Designing a nanobody against a bacterial YdhG-like protein

The target is a bacterial protein containing a YdhG-like domain, and the sequence used may cover only part of it. The site is mostly helical, mixing hydrophobic and charged side chains.

Target sequence: MPNRLCLSGSGGVMTKDDNTEFIAVLQSFDLTVQKIALEARSLIFDVLPQTVEVVWSQQKTMGYGTGPKKMSEHFCWIAPYKKHVLLGFNYGSELADPEHLLEGTGKLFRHIRLATPEDLHKPAVRALLKQAATHRVPPPK

Starting nanobody: QVQLVETGGGLVQPGGSLRLSCTASGFTFGSHPMTWYRQAPGKQRELVAVIYGRSGITNYTDSVRGRFTISRDNTKNMVYLQMNSLKPEDTAVYYCNVILSDSWGQGTQVTVSS

This is the structural model for those sequences.
């Protein structure tokens, strides 16, 4: 879980132009991190094309859901760091994870640390995203 | 081995248009995101546009939104950047890239000057 979520938990921090803000967040990271984040985002949209993205620019975190509401509609998030990207799952502790990819000790939140593009190519990552996209979130509109 | 070749740059007046092309060899685009970057003199390389393979979703940096359009043709292994309403600040060497490539092509120079 990103440490900055307490500021981003408010509906008032969402912007109307999340696409531009995604690119702006990535500009401050090394090329390798940018590529991993772009590929992770691509995979999320491949799993659920109707995905709604919310960018928290101050926290440099992107949330993904069947709608824009963080508390009821989001199922995963992306947080780039200096040398890696976290792909987080809002209800990760409840997902089937037979390959043991998920890390974290929180009640619900889990994440995968992505340090190379190959980390995203594991079929189990797509499987986790497919589960997450229909778990505890309403159907996309 | 992945090789990327950018073409279509040139000298244009402000308000003009150019269409950049990127041909890749050594792999097939498939579902990978394709990107355009640019580097102006004395500045760091910046991400300009991205297009996703399966969904076709696009993103743009704020300064080009509404003026540039990225597109792809997987059957020809090509990515394009249509640049309209060009401004002097768009002057740069433009590069395409893909997650599988650790190297850059030579790029194509775009110069917007009266």
């Amino acid at each position: 879980m990103p440490n900055r979520l307490c500021l981003s938990g408010s509906g008032g921090v969402m912007t109307k132009d999340d696409n531009t803000e995604f690119i702006a967040v990535l500009q401050s990271f090394d090329l390798t991190v940018q590529k991993i984040a772009l590929e992770a985002r691509s995979l999320i949209f491949d799993v659920l094309p109707q995905t709604v993205e919310v960018v928290w620019s101050q926290q440099k975190t992107m949330g993904y859901g069947t709608g824009p509401k963080k508390m009821s509609e989001h199922f995963c998030w992306i947080a780039p760091y200096k040398k890696h990207v976290l792909l987080g799952f809002n209800y990760g502790s409840e997902l089937a994870d037979p390959e043991h990819l998920l890390e974290g000790t929180g009640k619900l939140f889990r994440h995968i640390r992505l340090a190379t593009p190959e980390d995203l190519h594991k079929p189990a990552v797509r499987a986790l995203l497919k589960q997450a996209a229909t778990h505890r979130v309403p159907p996309p509109k | 081995q992945v090789q990327l070749v950018e073409t279509g740059g040139g000298l244009v007046q402000p308000g003009g248009s150019l269409r950049l092309s990127c041909t890749a060899s050594g792999f097939t685009f498939g579902s990978h995101p394709m990107t355009w970057y640019r580097q102006a003199p004395g500045k760091q390389r910046e991400l300009v546009a991205v297009i996703y393979g399966r969904s076709g979703i696009t993103n743009y940096t704020d300064s080009v939104r509404g003026r540039f359009t990225i597109s792809r043709d997987n059957t020809k292994n090509m990515v394009y950047l249509q640049m309209n309403s060009l401004k002097p600040e768009d002057t740069a060497v433009y590069y395409c890239n893909v997650i599988l490539s650790d190297s850059w092509g030579q790029g194509t120079q775009v110069t917007v000057s009266s």

Residues are numbered sequentially along each chain, not by an antibody scheme. Every structure and outcome here is computed, and none has been tested at the bench. Each step mutates the parent sequence, the best nanobody so far, and is compared with it.

1. What do I99A, L100A and D102T do in CDR3? The design scores above the start and becomes the parent sequence. I99 rests on target K35, E39 and P117, while A99 keeps only E39. Position 100 has no steady contact either way, and T102 just brushes target K35. The contacts do not explain the gain.

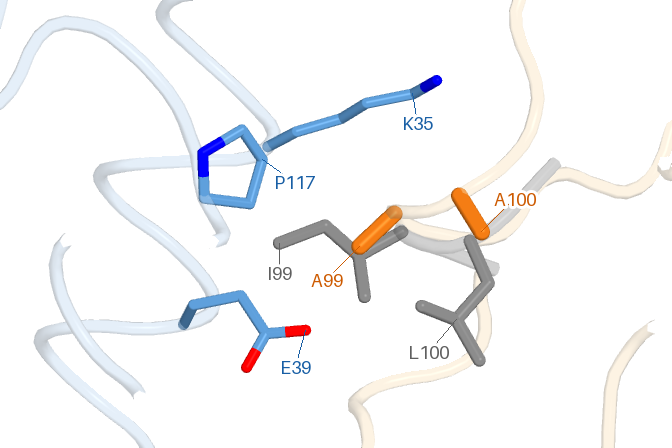
I99A and L100A by target K35, E39 and P117, with old side chains gray, new ones orange and target residues blue. Dashes in these pictures mark polar contacts in a single prediction; the discussion ignores those that don't recur across predictions.

2. How do R54K and N59H in CDR2 fare with T102D? They score far below the parent sequence, with no reliable pose. In the parent, N59 lies on target I23 and hydrogen-bonds to target R41 and the K16 backbone. Histidine may fit there poorly, though any of the mutations could be responsible.

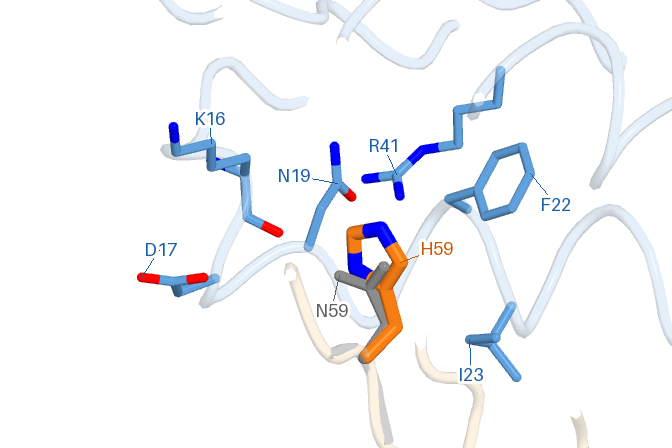
N59H laid onto the parent's pose, near target K16, I23 and R41.

3. What about N59Y, V98E and A99W? The result falls far below the parent sequence, and no convincing complex forms. Large rings replace the compact N59 and A99, while E98 adds a charge where valine grazed target K35. Crowding is possible, but there are no new contacts to inspect.

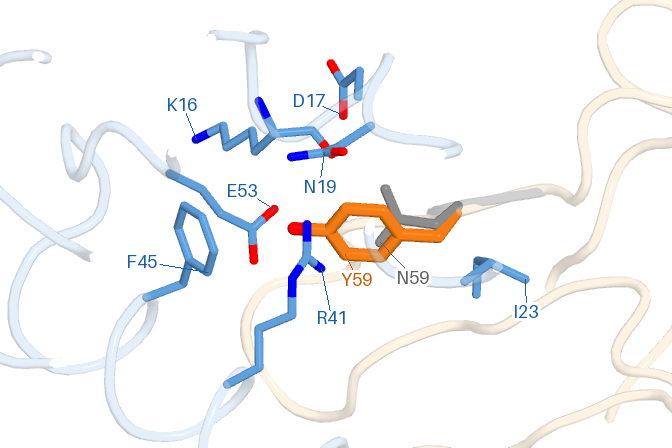
N59Y overlaid on the parent's pose, by target N19, I23 and R41.

4. What happens with R54L and A100L? This pair scores above the parent sequence and is carried forward. R54 lies against target D46 but also near the positive target R126. Leucine only skims D46 and removes that repulsion, which may help. The restored L100 lightly touches target H121, so the credit cannot be divided.

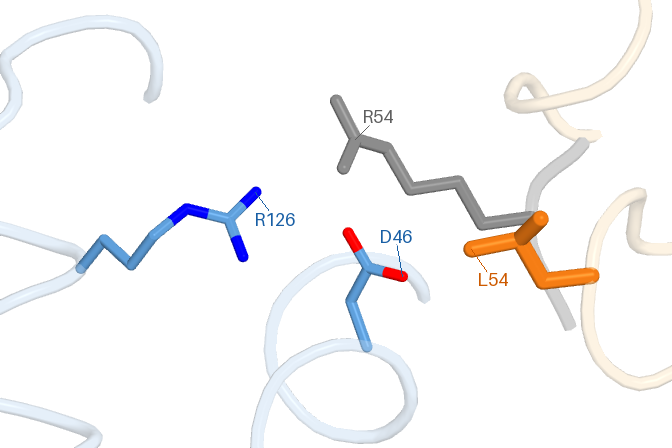
R54L with target D46 and R126.

5. Is there room for P33R in CDR1 along with N59W? The variant lands far below the parent sequence and has no dependable pose. P33 normally sits on target S42, and N59 now hydrogen-bonds to target R41 and the N19 backbone. Both replacements are much larger and may not fit.

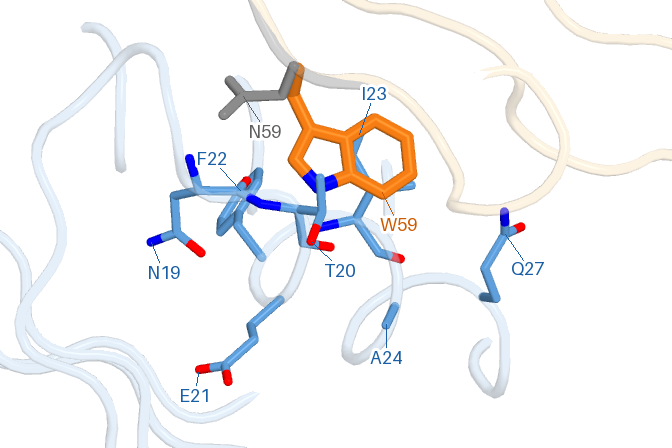
N59W placed on the parent's pose, near target N19, F22 and I23.

6. What does S101T do alone? It scores below the parent sequence. Both residues hydrogen-bond to target K35 through their backbone, and binder P33 even gains contact with target E39. The contacts leave the drop unexplained, although a branched side chain could strain the loop.

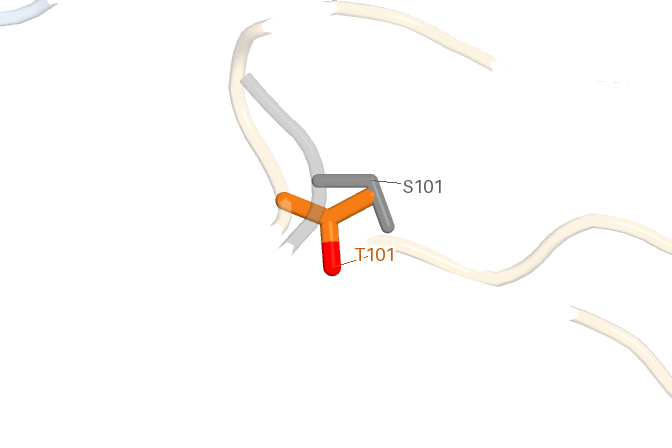
S101T, with no target residue close enough to draw.

7. How does P33E combine with A99P? The score is far below that of the parent sequence. E33 forms a salt bridge with target R41, and P99 trades target P117 for L38. Meanwhile, binder H32 and Y52 lose hydrogen bonds to target E39 and the L38 backbone, and binder W104 leaves target L31. These losses may outweigh the new charge pair.

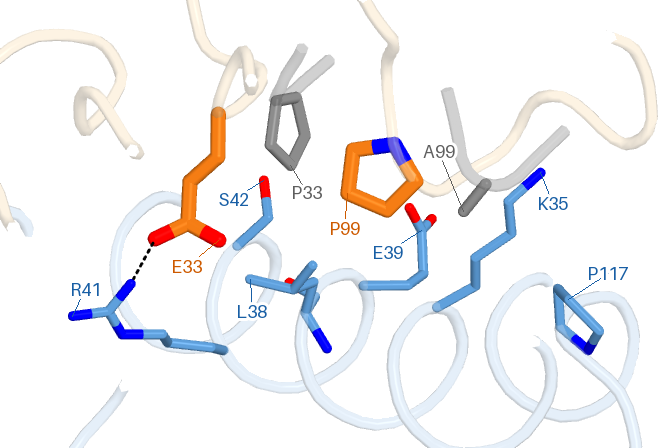
A99P and P33E among target K35, L38, E39, R41 and S42.

8. Where do P33R, Y52L and I57V lead? They score far below the parent sequence, yielding no trustworthy pose. Leucine cannot make the side-chain hydrogen bonds of Y52, which lies over target R41 and S42. Valine shortens the reach toward target F45, and R33 could be repelled by R41.

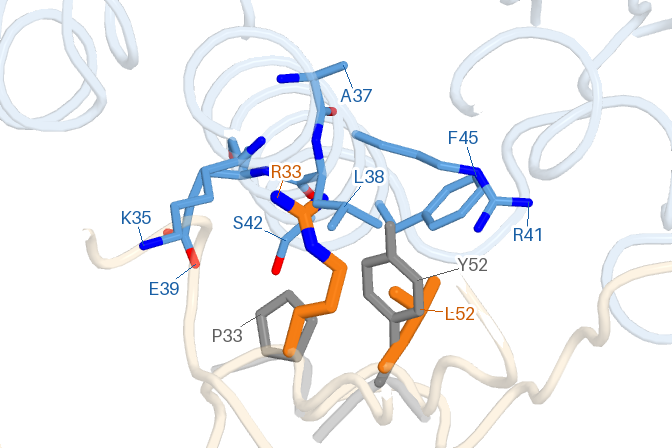
Y52L and P33R laid onto the parent's pose, near target L38, R41 and S42.

9. What comes of N59L, V98T and L100Y? The design ends up far below the parent sequence. L59 nestles against target N19, F22, I23 and R41 but loses asparagine's hydrogen bonds, and binder Y52 loses its bond to R41. T98 and Y100 gain hydrogen bonds to target K35 and H121. Extra packing apparently cannot replace the polar contacts around position 59.

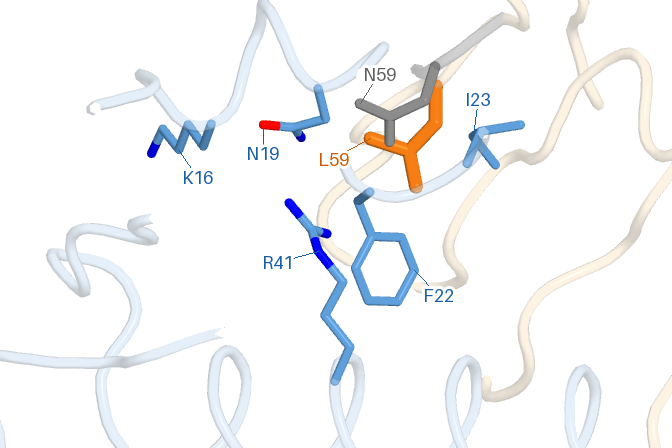
N59L beside target N19, F22, I23 and R41.

10. And S31D with N59G? These also score far below the parent sequence. G59 makes only faint contact with target N19 and I23, and binder Y52 again loses its bond to target R41. D31 brings a negative charge close to target D46, so repulsion may add to the loss.

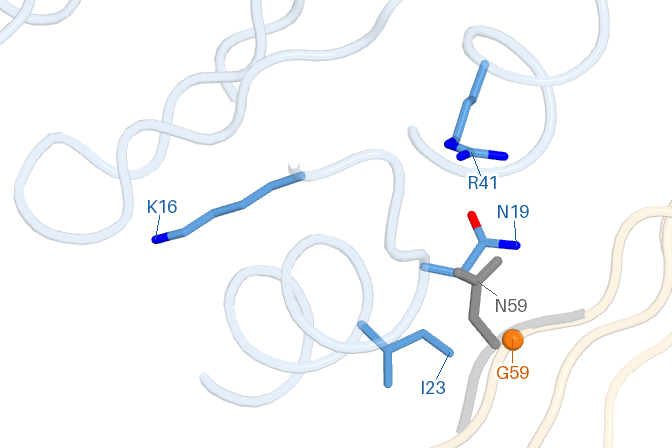
N59G near target N19, I23 and R41.

11. What is the effect of T35S, I57V and S101K? Together they score far below the parent sequence. S35 still grazes target L38 and K101 keeps the backbone bond to target K35, but V57 leaves target F45 for K16. Binder Y37, Y52 and N59 lose hydrogen bonds to target Q34, L38 and N19, suggesting a shift across the interface.

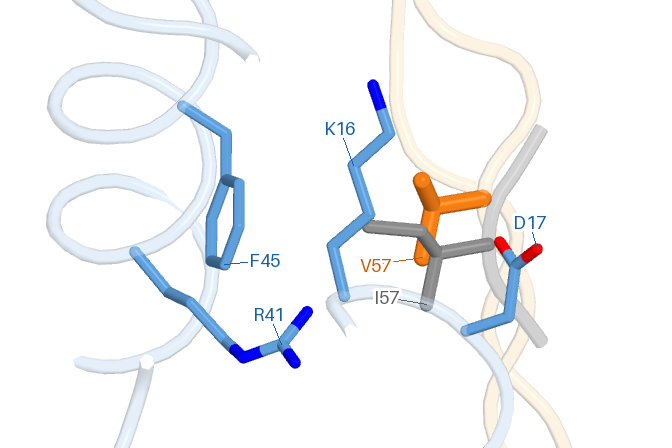
I57V with target K16, R41 and F45.

12. How does T35I pair with Y52E? The pair comes in below the parent sequence. I35 sits more firmly on target L38, and E52 makes a salt bridge with target R41 and a hydrogen bond to target S42. However, the tyrosine ring is gone, as is the bond from binder Y37 to target Q34.

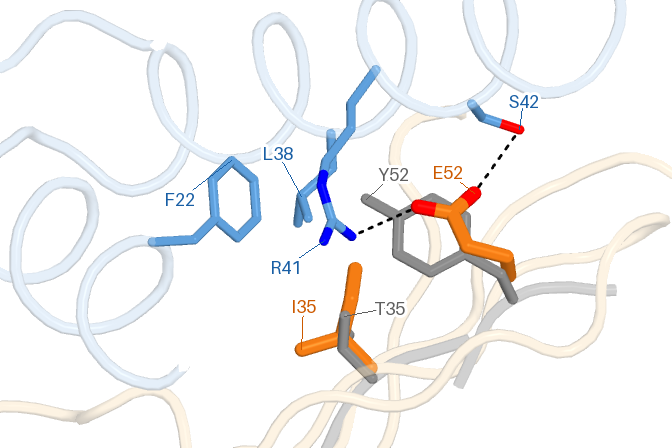
Y52E and T35I by target L38, R41 and S42.

13. What does T35I do by itself? It scores far below the parent sequence. Isoleucine presses on target K35 and L38, while binder Y37 and Y52 lose their bonds to target Q34 and the L38 backbone. Serine at position 35 also came with the loss of the Q34 bond, so threonine's particular shape may matter. Y52E seems to have softened the damage in the previous step.

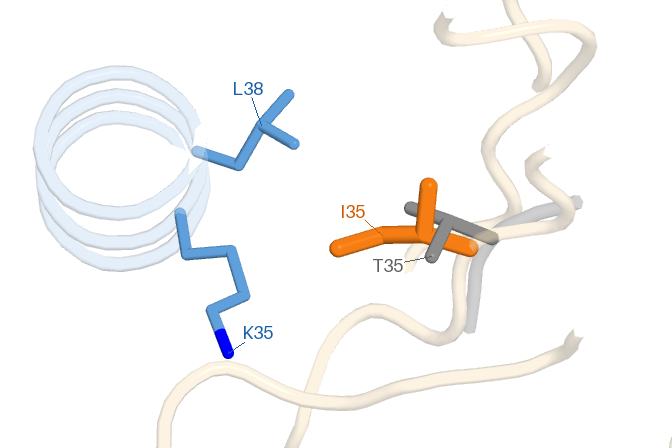
T35I next to target K35 and L38.

14. What follows from P33E, T35R and I57D? The variant scores far below the parent sequence and cannot be placed with confidence. Three uncharged residues facing target S42, L38 and F45 become charged. Burying charges against leucine and phenylalanine is probably costly.

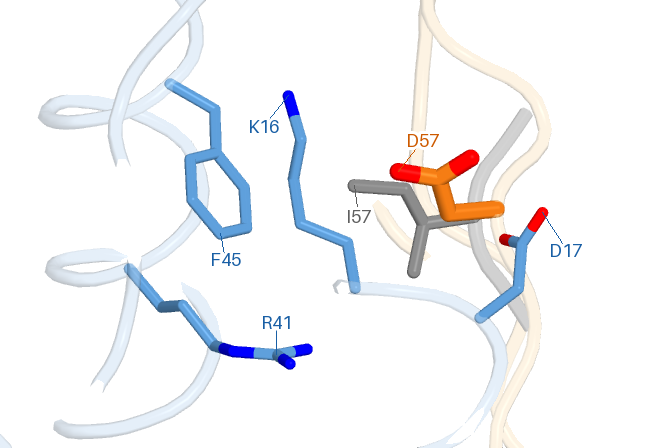
I57D overlaid on the parent's pose, near target D17, R41 and F45.

15. What does Y52W change? It scores below the parent sequence. Tryptophan covers target F22, L38, R41 and S42 but lacks tyrosine's hydrogen bonds. Binder I57 loses target F45 and binder N59 loses its bond to R41, so the larger ring may displace its neighbours.

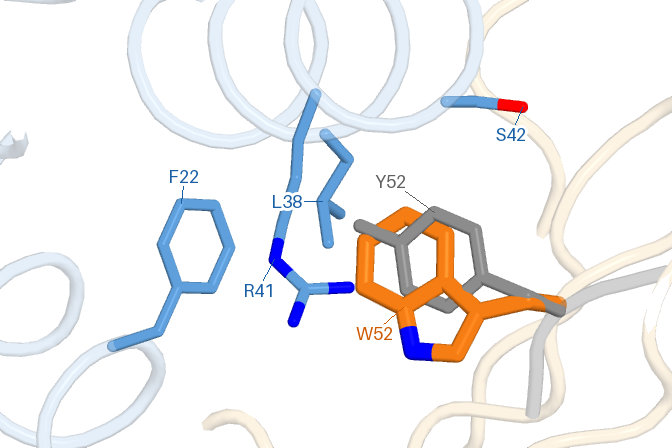
Y52W among target F22, L38, R41 and S42.

16. How do G53S and A99F compare? They score about level with the parent sequence, which stays in place. Position 53 has no steady contact before or after. F99 adds target I36, L120 and H121 to alanine's contacts, so a ring can fit here, though the pair brings no net benefit.

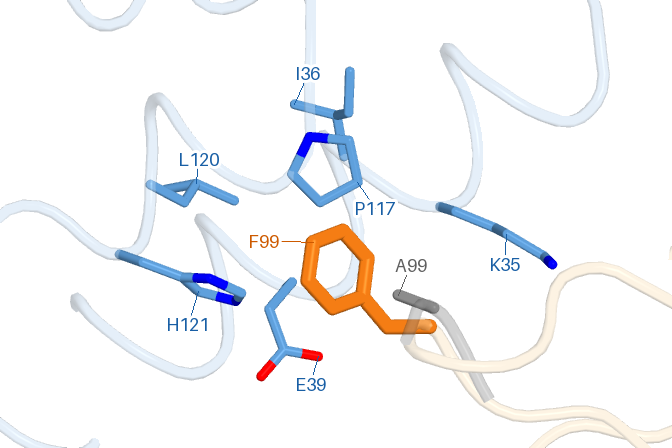
A99F with target K35, I36, E39, P117, L120 and H121.

17. What about I57F? The score is essentially unchanged, and the mutation is not kept. F57 holds on to target F45 and reaches target K16 and D17, while binder Y52 and N59 lose their hydrogen bonds to target R41. The gains and losses may cancel.

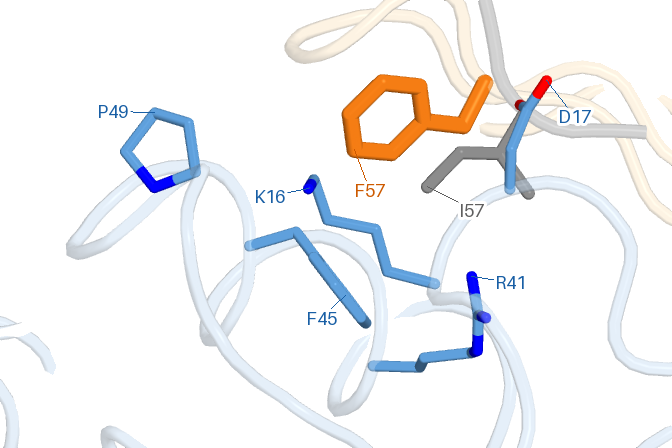
I57F near target K16, D17 and F45.

18. What does M34T in CDR1 do? It scores above the parent sequence and is kept. Neither side chain steadily touches the target, so the effect is probably indirect. Binder P33, L47 and Y52 gain packing on target E39, L26 and L38 respectively, although Y52 gives up its bonds to target R41 and the L38 backbone.

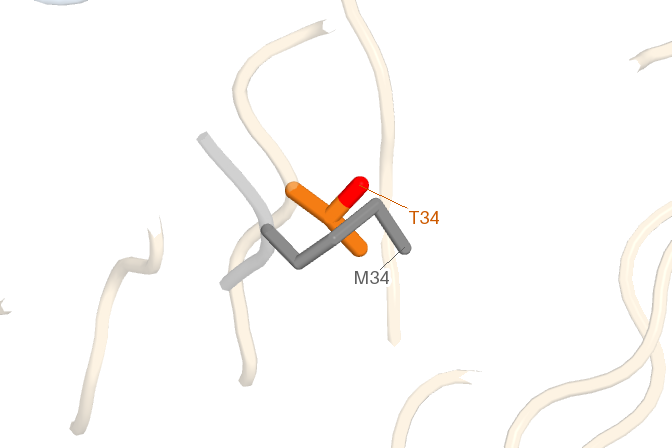
M34T, with no target residue near enough to show.

The best design carries M34T, R54L, I99A and D102T. It scores far above the start, and its interface is predicted with confidence.

Final nanobody: QVQLVETGGGLVQPGGSLRLSCTASGFTFGSHPTTWYRQAPGKQRELVAVIYGLSGITNYTDSVRGRFTISRDNTKNMVYLQMNSLKPEDTAVYYCNVALSTSWGQGTQVTVSS

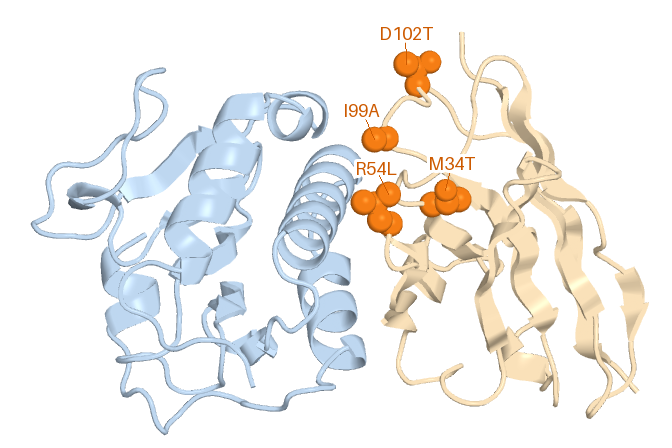
The final complex, with the target pale blue, the nanobody pale orange and side chains that differ from the start as orange spheres.

What does this target want from a binder? The predictions favor hydrophobic and aromatic cover along its helices. Binder Y37 and W104 rest on target L31, binder L47 on target I23 and L26, and binder V50 and Y52 on target L38. Position 57 seems to need a hydrophobic side chain long enough to reach target F45, either isoleucine or phenylalanine.

Polar anchors complete the modelled interface. Binder N59 bonds to target N19 and R41, binder Y37 to target Q34, and binder N97 and the CDR3 backbone to target K35. Every variant replacing N59 or P33 scores far lower, though always alongside other mutations. The predictions also favor keeping T35, Y52 and S101 in the binder, with threonine at 34. Alanine suffices at 99, and uncharged leucine works at 54.

They argue against extra bulk at binder positions 35 and 52, and probably against new charges at 31, 33 and 57. Added packing or a new salt bridge is no guarantee of better predicted binding, especially when neighbouring contacts are disturbed.